Designing a minibinder against an integration host factor-like protein

The target is an integration host factor-like helix-two turn-helix domain-containing protein from an Actinomycetota bacterium. Its site takes in a proline-rich N-terminal tail, the helix that follows, and a patch of arginines and lysine farther along the chain.

Target sequence: MGAPPHLSLEERRAALAKAAHSRKLRAEFKAEVKAGKKHWLDAFSSETDAIRKMRVKELLQSLPGIGEVRAMSLLERAGISHSRRIQGVGKSQYESLLRILKEDA

Starting minibinder, 65 residues: SPEREDEIYEAQREVFQEYIKEQIEEGRLDIDIEDVENEDVADEYMEIYKNYPEFEELFEEVRNQ

Computed backbone of the complex, before any changes:
């Protein structure tokens, strides 16, 4: 495959701005979950692209008492890849994750 | 299946990132390599490039594997 076209300065700036905005949207969503304004399950029905592309591991770590080790353990028990994004979680996996979190509570 | 689609998306991003890093290292593309390693920036670059014929073909090849 040959060399790709160069991005214009404007295209590069727009991409960087959109990336920063996506990080902001994810941070705001996680803060709302922590504040009790949203349930963590709301991520799985989100139509917001930034949320749909968020790693499930990242979402779990926003919950009280859940660090990386515990988040990875939850994912393994639910049969969910450690790299899985919200958009890639099906109904059976969502239900497994909910069941497992209830058991740990 | 959402799992299958996410696996394809992840594979496409990995191939995209590897290709772009190679072009940067060979001096054929003027993009900061640290930006390409940032997942969010790489995703946005991929959105721009996905409409070019060579990337459309690459992404379809990954999907069909």
């Amino acid at each position: 495959m040959g060399a790709p076209p160069h991005l214009s300065l404007e295209e590069r700036r727009a991409a960087l701005a959109k990336a920063a905005h996506s990080r902001k949207l994810r941070a705001e969503f996680k803060a709302e979950v922590k504040a009790g304004k949203k349930h963590w399950l709301d991520a799985f029905s989100s139509e917001t692209d930034a949320i749909r592309k968020m790693r499930v591991k990242e979402l779990l770590q926003s919950l009280p008492g859940i660090g990386e080790v515990r988040a990875m353990s939850l994912l393994e028990r639910a049969g969910i890849s450690h790299s899985r994004r919200i958009q890639g979680v099906g109904k059976s996996q969502y239900e497994s994750l909910l069941r497992i979190l209830k058991e740990d509570a | 299946s959402p799992e299958r689609e996410d696996e394809i998306y992840e594979a496409q991003r990995e191939v995209f990132q590897e290709y772009i890093k190679e072009q940067i290292e060979e001096g054929r593309l003027d993009i900061d390599i640290e930006d390409v390693e940032n997942e969010d920036v790489a995703d946005e670059y991929m959105e721009i490039y996905k409409n070019y014929p060579e990337f459309e073909e690459l992404f379809e090849e990954v999907r069909n594997q």

All structures and binding effects here come from computation rather than measurement. Each step makes replacements in the binder and is compared with the running best, which is at first the starting design.

The first step, D6A/D35S, is predicted to be damaging. In the binder's first helix, D6 lies against target R84, R85 and G88 and hydrogen bonds to Q87 and the R85 backbone. Alanine keeps only the G88 contact. Position 35, in the second helix, just grazes target L16 either way, so the lost hydrogen bonds are the likelier cause.

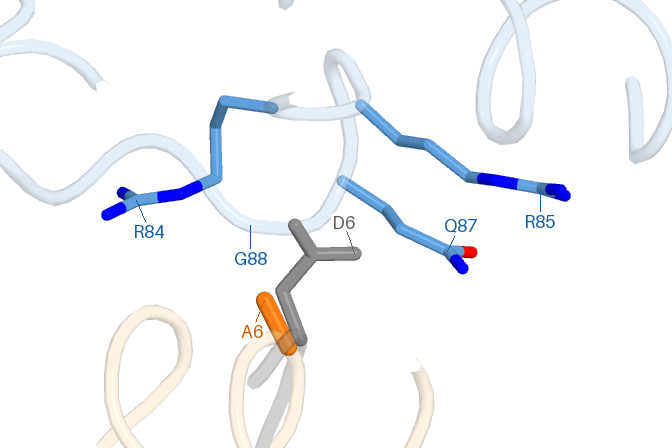
D6A beside target R84, R85, Q87 and G88, with the old side chain gray, the new one orange and target residues blue. Only one of the repeated predictions is pictured each time, with dashes for its possible hydrogen bonds; some don't hold up in repeat predictions, and the text doesn't count them.

With Q23I, predicted binding is far weaker. Q23, late in the first helix, rests against P4 in the target's tail. The isoleucine variant cannot be placed reliably on the target, so its contacts offer no explanation.

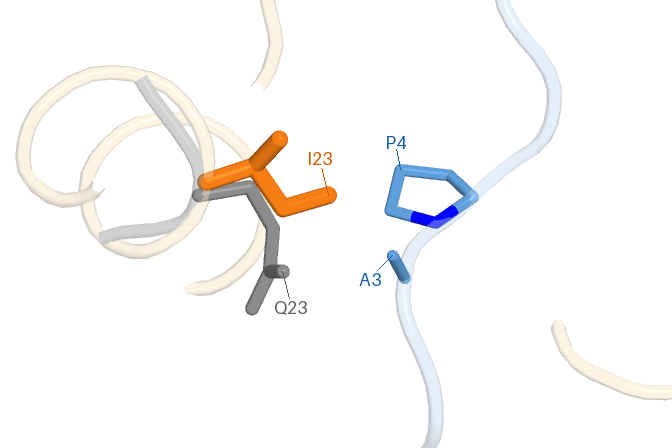
Q23I near target A3 and P4, with the variant laid onto the earlier design's pose.

E7D/D32P is predicted to be advantageous and becomes the running best. Neither position had a steady partner before. Now D7 in the first helix forms a salt bridge with target R84, and P32 in a loop leans against target R12. That arginine also trades a hydrogen bond to the binder's D30 backbone for a salt bridge with binder D35. Better charge pairing and a stiffer loop may both help, but their shares cannot be separated.

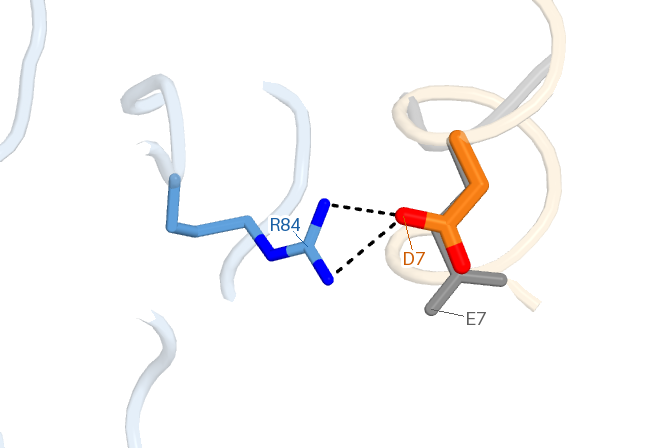
E7D and target R84.

L29Y/D40W is predicted to destabilize the complex. Loop position 29 keeps its contacts with target P4 and H6. In the third helix, D40 touches target A19 and forms salt bridges with R23 and R26, whereas tryptophan lies against R26 and K53 with no charge to offer. A new bridge from binder D43 to target K53 apparently does not cover the loss.

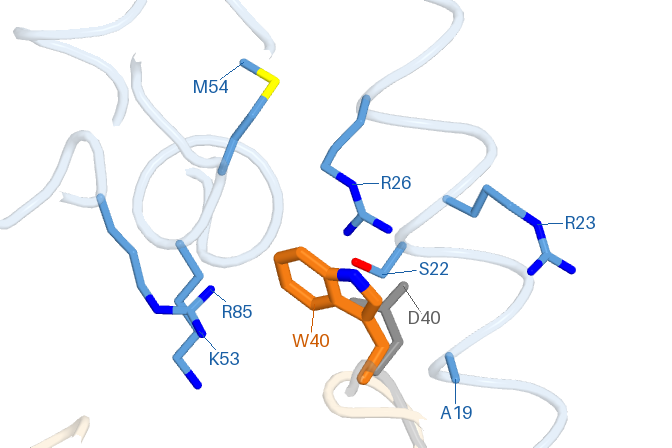
D40W among target A19, R23, R26, K53 and their neighbours.

For D6E/L29V, predicted binding is weaker. Glutamate at position 6 keeps the hydrogen bond to target Q87 but loses the R84 salt bridge and the bond to the R85 backbone, and binder E10 parts from target R55. Valine at 29 reaches target P4 but no longer H6. Either replacement could be responsible.

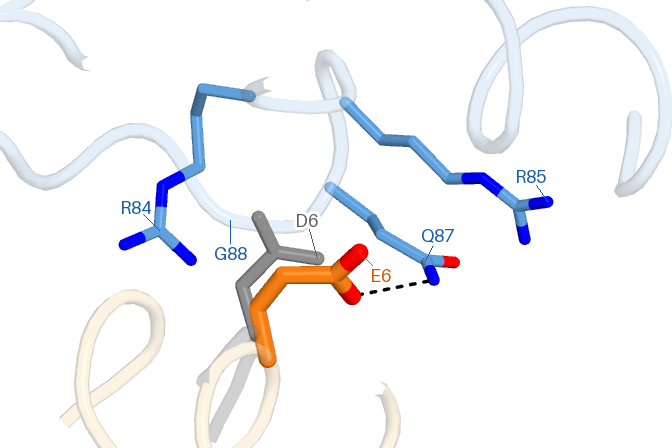
D6E beside target R84, R85, Q87 and G88.

L29V alone is predicted to be tolerated, and like other neutral changes it is not carried forward. Here valine loses steady contact with both target P4 and H6 at no evident cost. This points to D6E as the problem in the previous step: the charge is the same, but one extra methylene probably misplaces it.

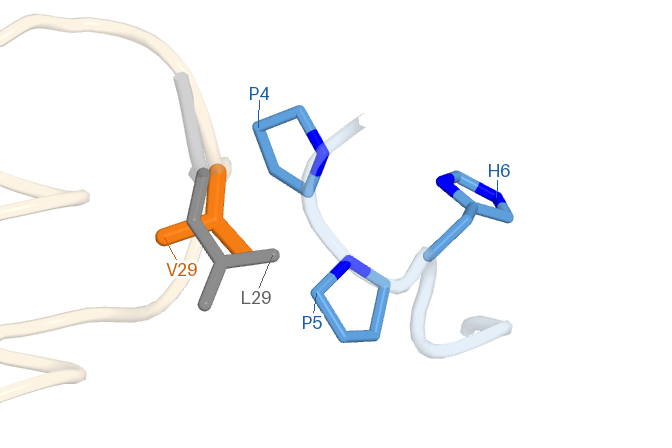
L29V near target P4, P5 and H6.

D30L/D43W leaves predicted binding about the same. Loop position 30 only brushes target H6, before and after. Tryptophan at 43, in the third helix, makes fuller contact with target K53 than aspartate does, but binder I31, D40 and E44 lose contacts, which may cancel any gain.

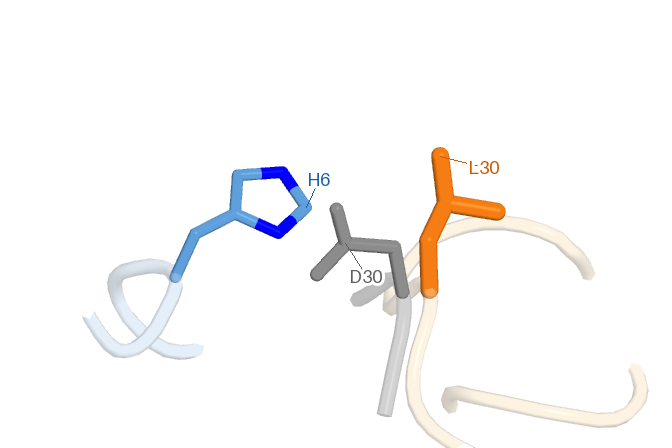
D30L and target H6.

P2N/D7W is predicted to be damaging. Position 2, at the start of the first helix, still touches target G88. Tryptophan at 7 finds no steady partner, and target R84 loses its salt bridges to binder positions 6 and 7, which is the more plausible source of the harm.

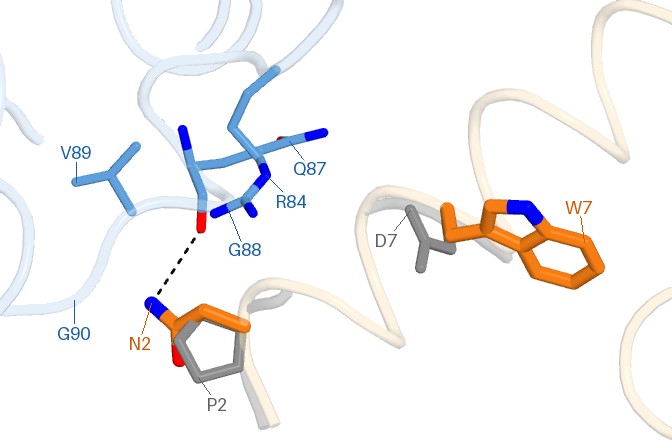
P2N and D7W near target R84, Q87, G88, V89 and G90.

E44V is predicted to be tolerated. From the third helix, valine meets target A15, K18 and A19 just as glutamate does, although binder I31 and Y45 lose contacts elsewhere. Position 44 therefore seems not to need a charge.

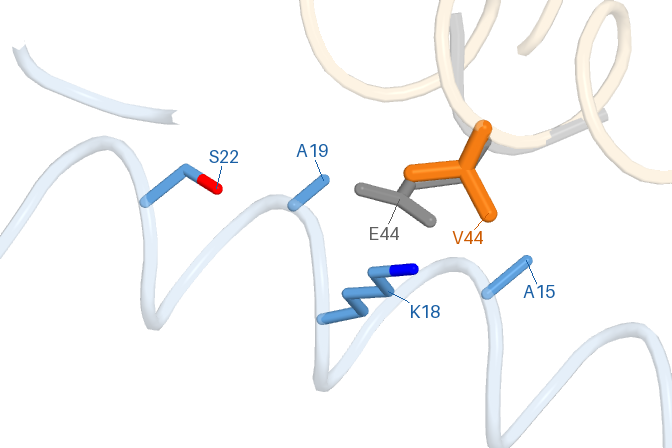
E44V facing target A15, K18, A19 and S22.

D7E/E44L is predicted to destabilize the complex greatly. With glutamate back at 7, target R84 again loses its bridges to binder positions 6 and 7. Leucine at 44 keeps target A15 and K18 but loses A19, as does binder V41. Both helices appear less well seated, and the blame cannot be divided.

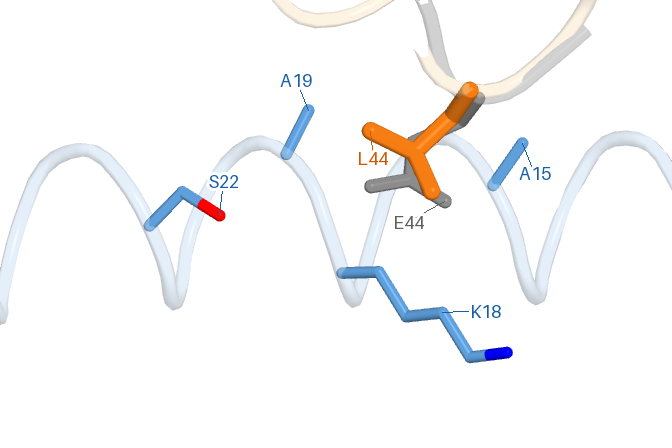
E44L facing target A15, K18, A19 and S22.

Predicted binding is far weaker with E3L/E44D. Leucine at 3, in the first helix, still touches target R84 but cannot keep the salt bridge. Binder D7 loses its own bridge to that arginine, and binder D6 lets go of target Q87 and G88. Aspartate at 44 gains a salt bridge with target K18 and a hydrogen bond to the A19 backbone, so the loosened first helix is the more visible explanation, though neither replacement is tested alone.

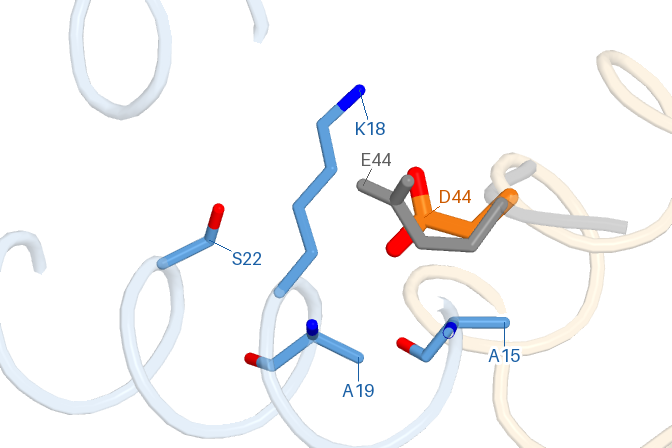
E44D facing target A15, K18, A19 and S22.

On its own, L29Y is predicted to be tolerated. Tyrosine covers target P4 and H6 as leucine does, with some reshuffling of other contacts. The harm from L29Y/D40W thus probably comes from removing the acid at 40.

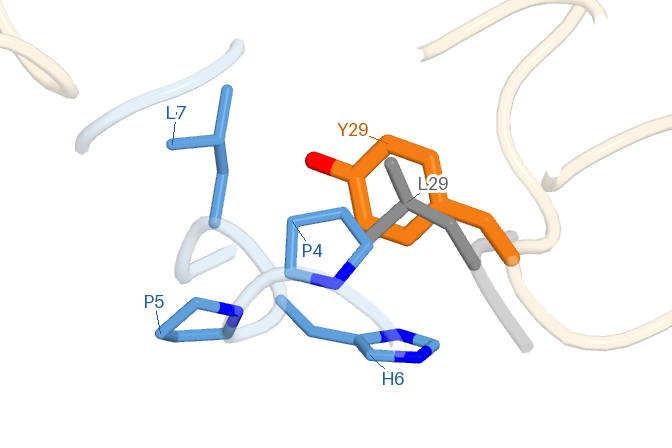
L29Y near target P4, P5, H6 and L7.

N38D is predicted to stabilize the complex and joins E7D/D32P in the running best. The asparagine, in the loop before the third helix, has no steady partner, while aspartate forms a salt bridge with target R23. The side chains are nearly the same shape and no other contact changes, so the added charge very likely accounts for the gain.

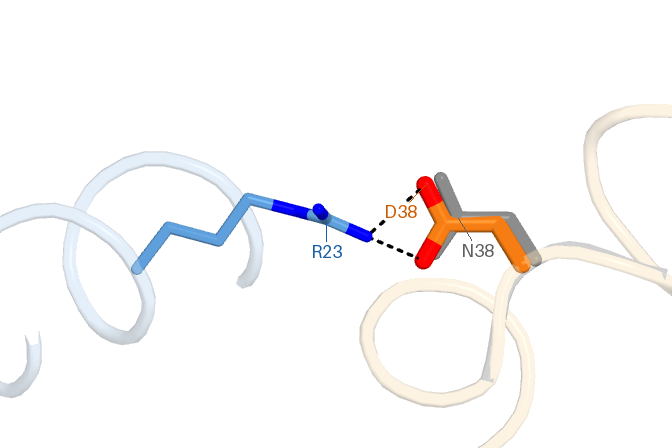
N38D and target R23.

With D30N/E44V, predicted binding is essentially unchanged. Where D30 only skims target H6, N30 settles against it and makes backbone-involving hydrogen bonds with target H6 and L7. Valine preserves the contacts at 44. Binder L29 and I48 lose contacts, however, perhaps offsetting the new bonds.

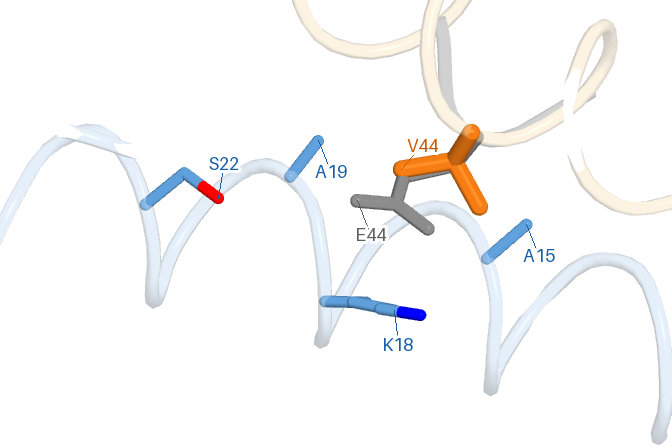
E44V beside target A15, K18, A19 and S22.

L29V/E44V is predicted to be tolerated. V29 keeps target P4 but not H6, and V44 keeps target A15, K18 and A19. Binder D43 pairs with target K53 while also nearing the like charge of target D49. Two separately neutral replacements remain neutral together.

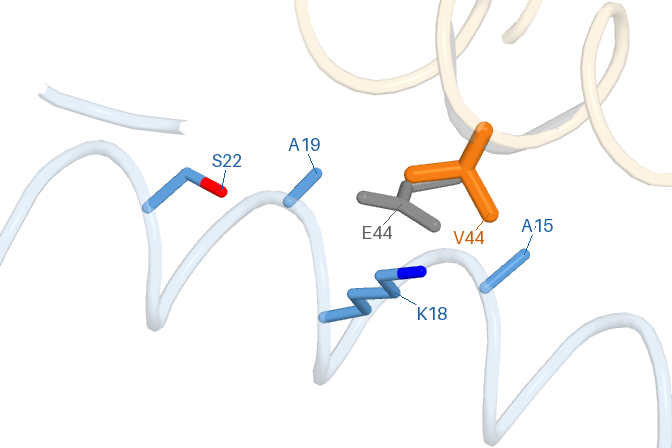
E44V with target A15, K18, A19 and S22.

P2Q/D38P is predicted to be severely damaging. Glutamine at 2 loses target G88, and proline at 38 removes the bridge to target R23. The binder shifts on the target, and its D6 gives up target R84 and the R85 backbone bond. Each replacement adds or removes a proline, so either might disturb the backbone as well as the local contact.

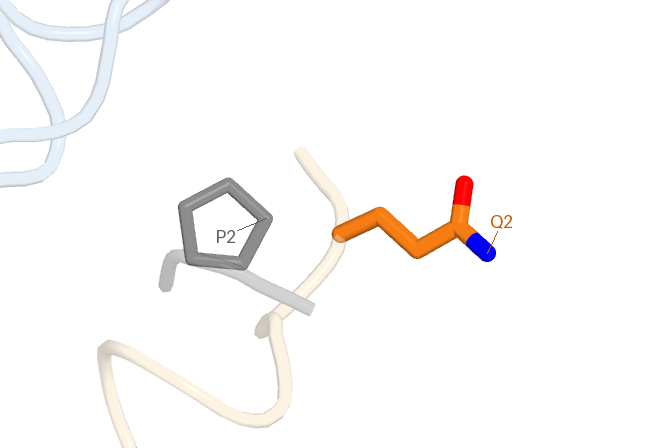
P2Q with the old binder laid onto the new pose and no target residue close enough to be drawn.

E56K makes no appreciable difference to predicted binding. This position in the fourth helix has no steady target contact with either side chain, which is probably why it accepts even a charge reversal.

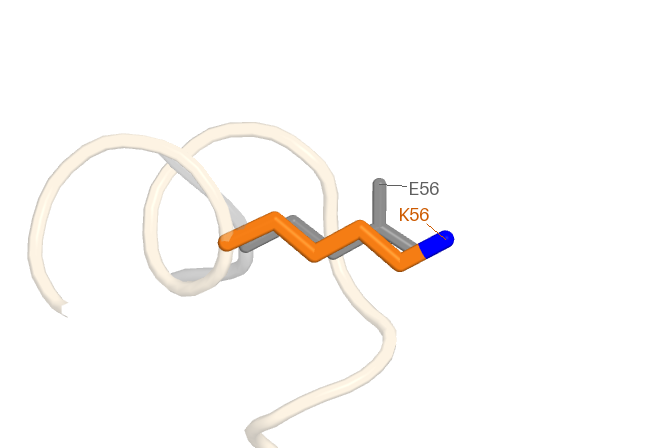
E56K, with no target residue close enough to be drawn.

D6E/D38N gives far weaker predicted binding. Glutamate at 6 again loses the bridge to target R84 and the bond to the R85 backbone, and binder E10 loses its bridges to target R55 and R85. Asparagine at 38 merely grazes target R23. The result fits a misplaced acid compounded by the undoing of an earlier gain.

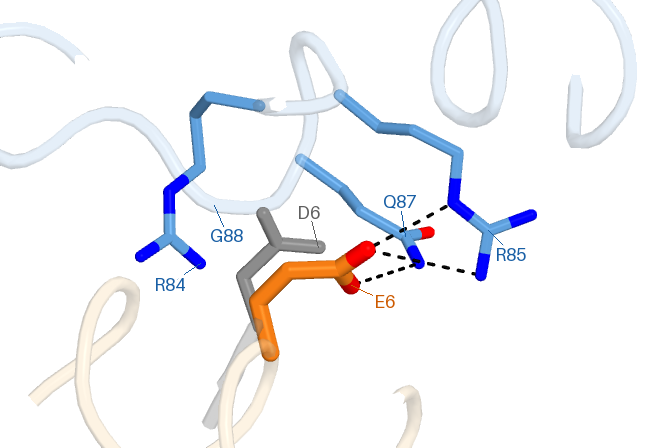
D6E beside target R84, R85, Q87 and G88.

D30N by itself is predicted to be tolerated. Asparagine makes only glancing contact with target H6, as aspartate does. The hydrogen bonds seen with D30N/E44V do not reappear, so they seem an unreliable feature of this replacement.

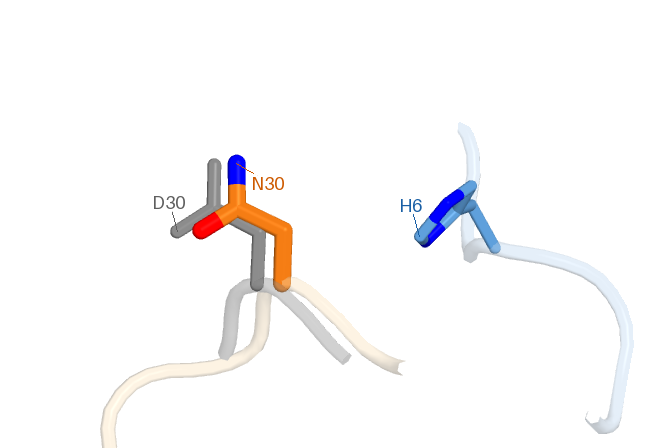
D30N and target H6.

The best design overall carries E7D/D32P/N38D. Its interface is modelled with confidence, and its predicted binding is far stronger than that of the starting design.

Final sequence: SPEREDDIYEAQREVFQEYIKEQIEEGRLDIPIEDVEDEDVADEYMEIYKNYPEFEELFEEVRNQ

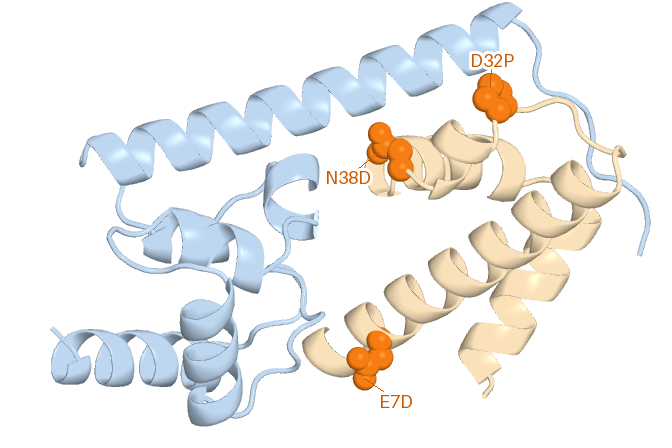
The final complex, with the target pale blue, the binder pale orange and the side chains of E7D/D32P/N38D as orange spheres.

The predictions favor a binder that meets this target's arginines with well-placed acids. In the first helix, that means E3, D6 and D7 around target R84, with D6 also hydrogen bonding to target Q87 and the R85 backbone. Aspartate appears to suit positions 6 and 7 better than glutamate. Binder E10 and E39 pair with target R55 and R85, binder D38 and D40 with target R23, and D40 also with target R26. Binder P32 and D35 together engage target R12.

The target's tail and the nonpolar face of its following helix are covered largely by uncharged binder side chains, including Y19, Q23, V41, Y45, I48 and Y49. Of these, only Q23 is tested, and the predictions favor keeping it over isoleucine. Binder positions 29, 30, 43 and 56 accept the replacements tried, and 44 accepts valine, while leucine and aspartate there appear only in strongly unfavorable pairs. The predictions argue against removing or lengthening the acids that reach the target's arginines, and against trading them for bulky hydrophobic side chains.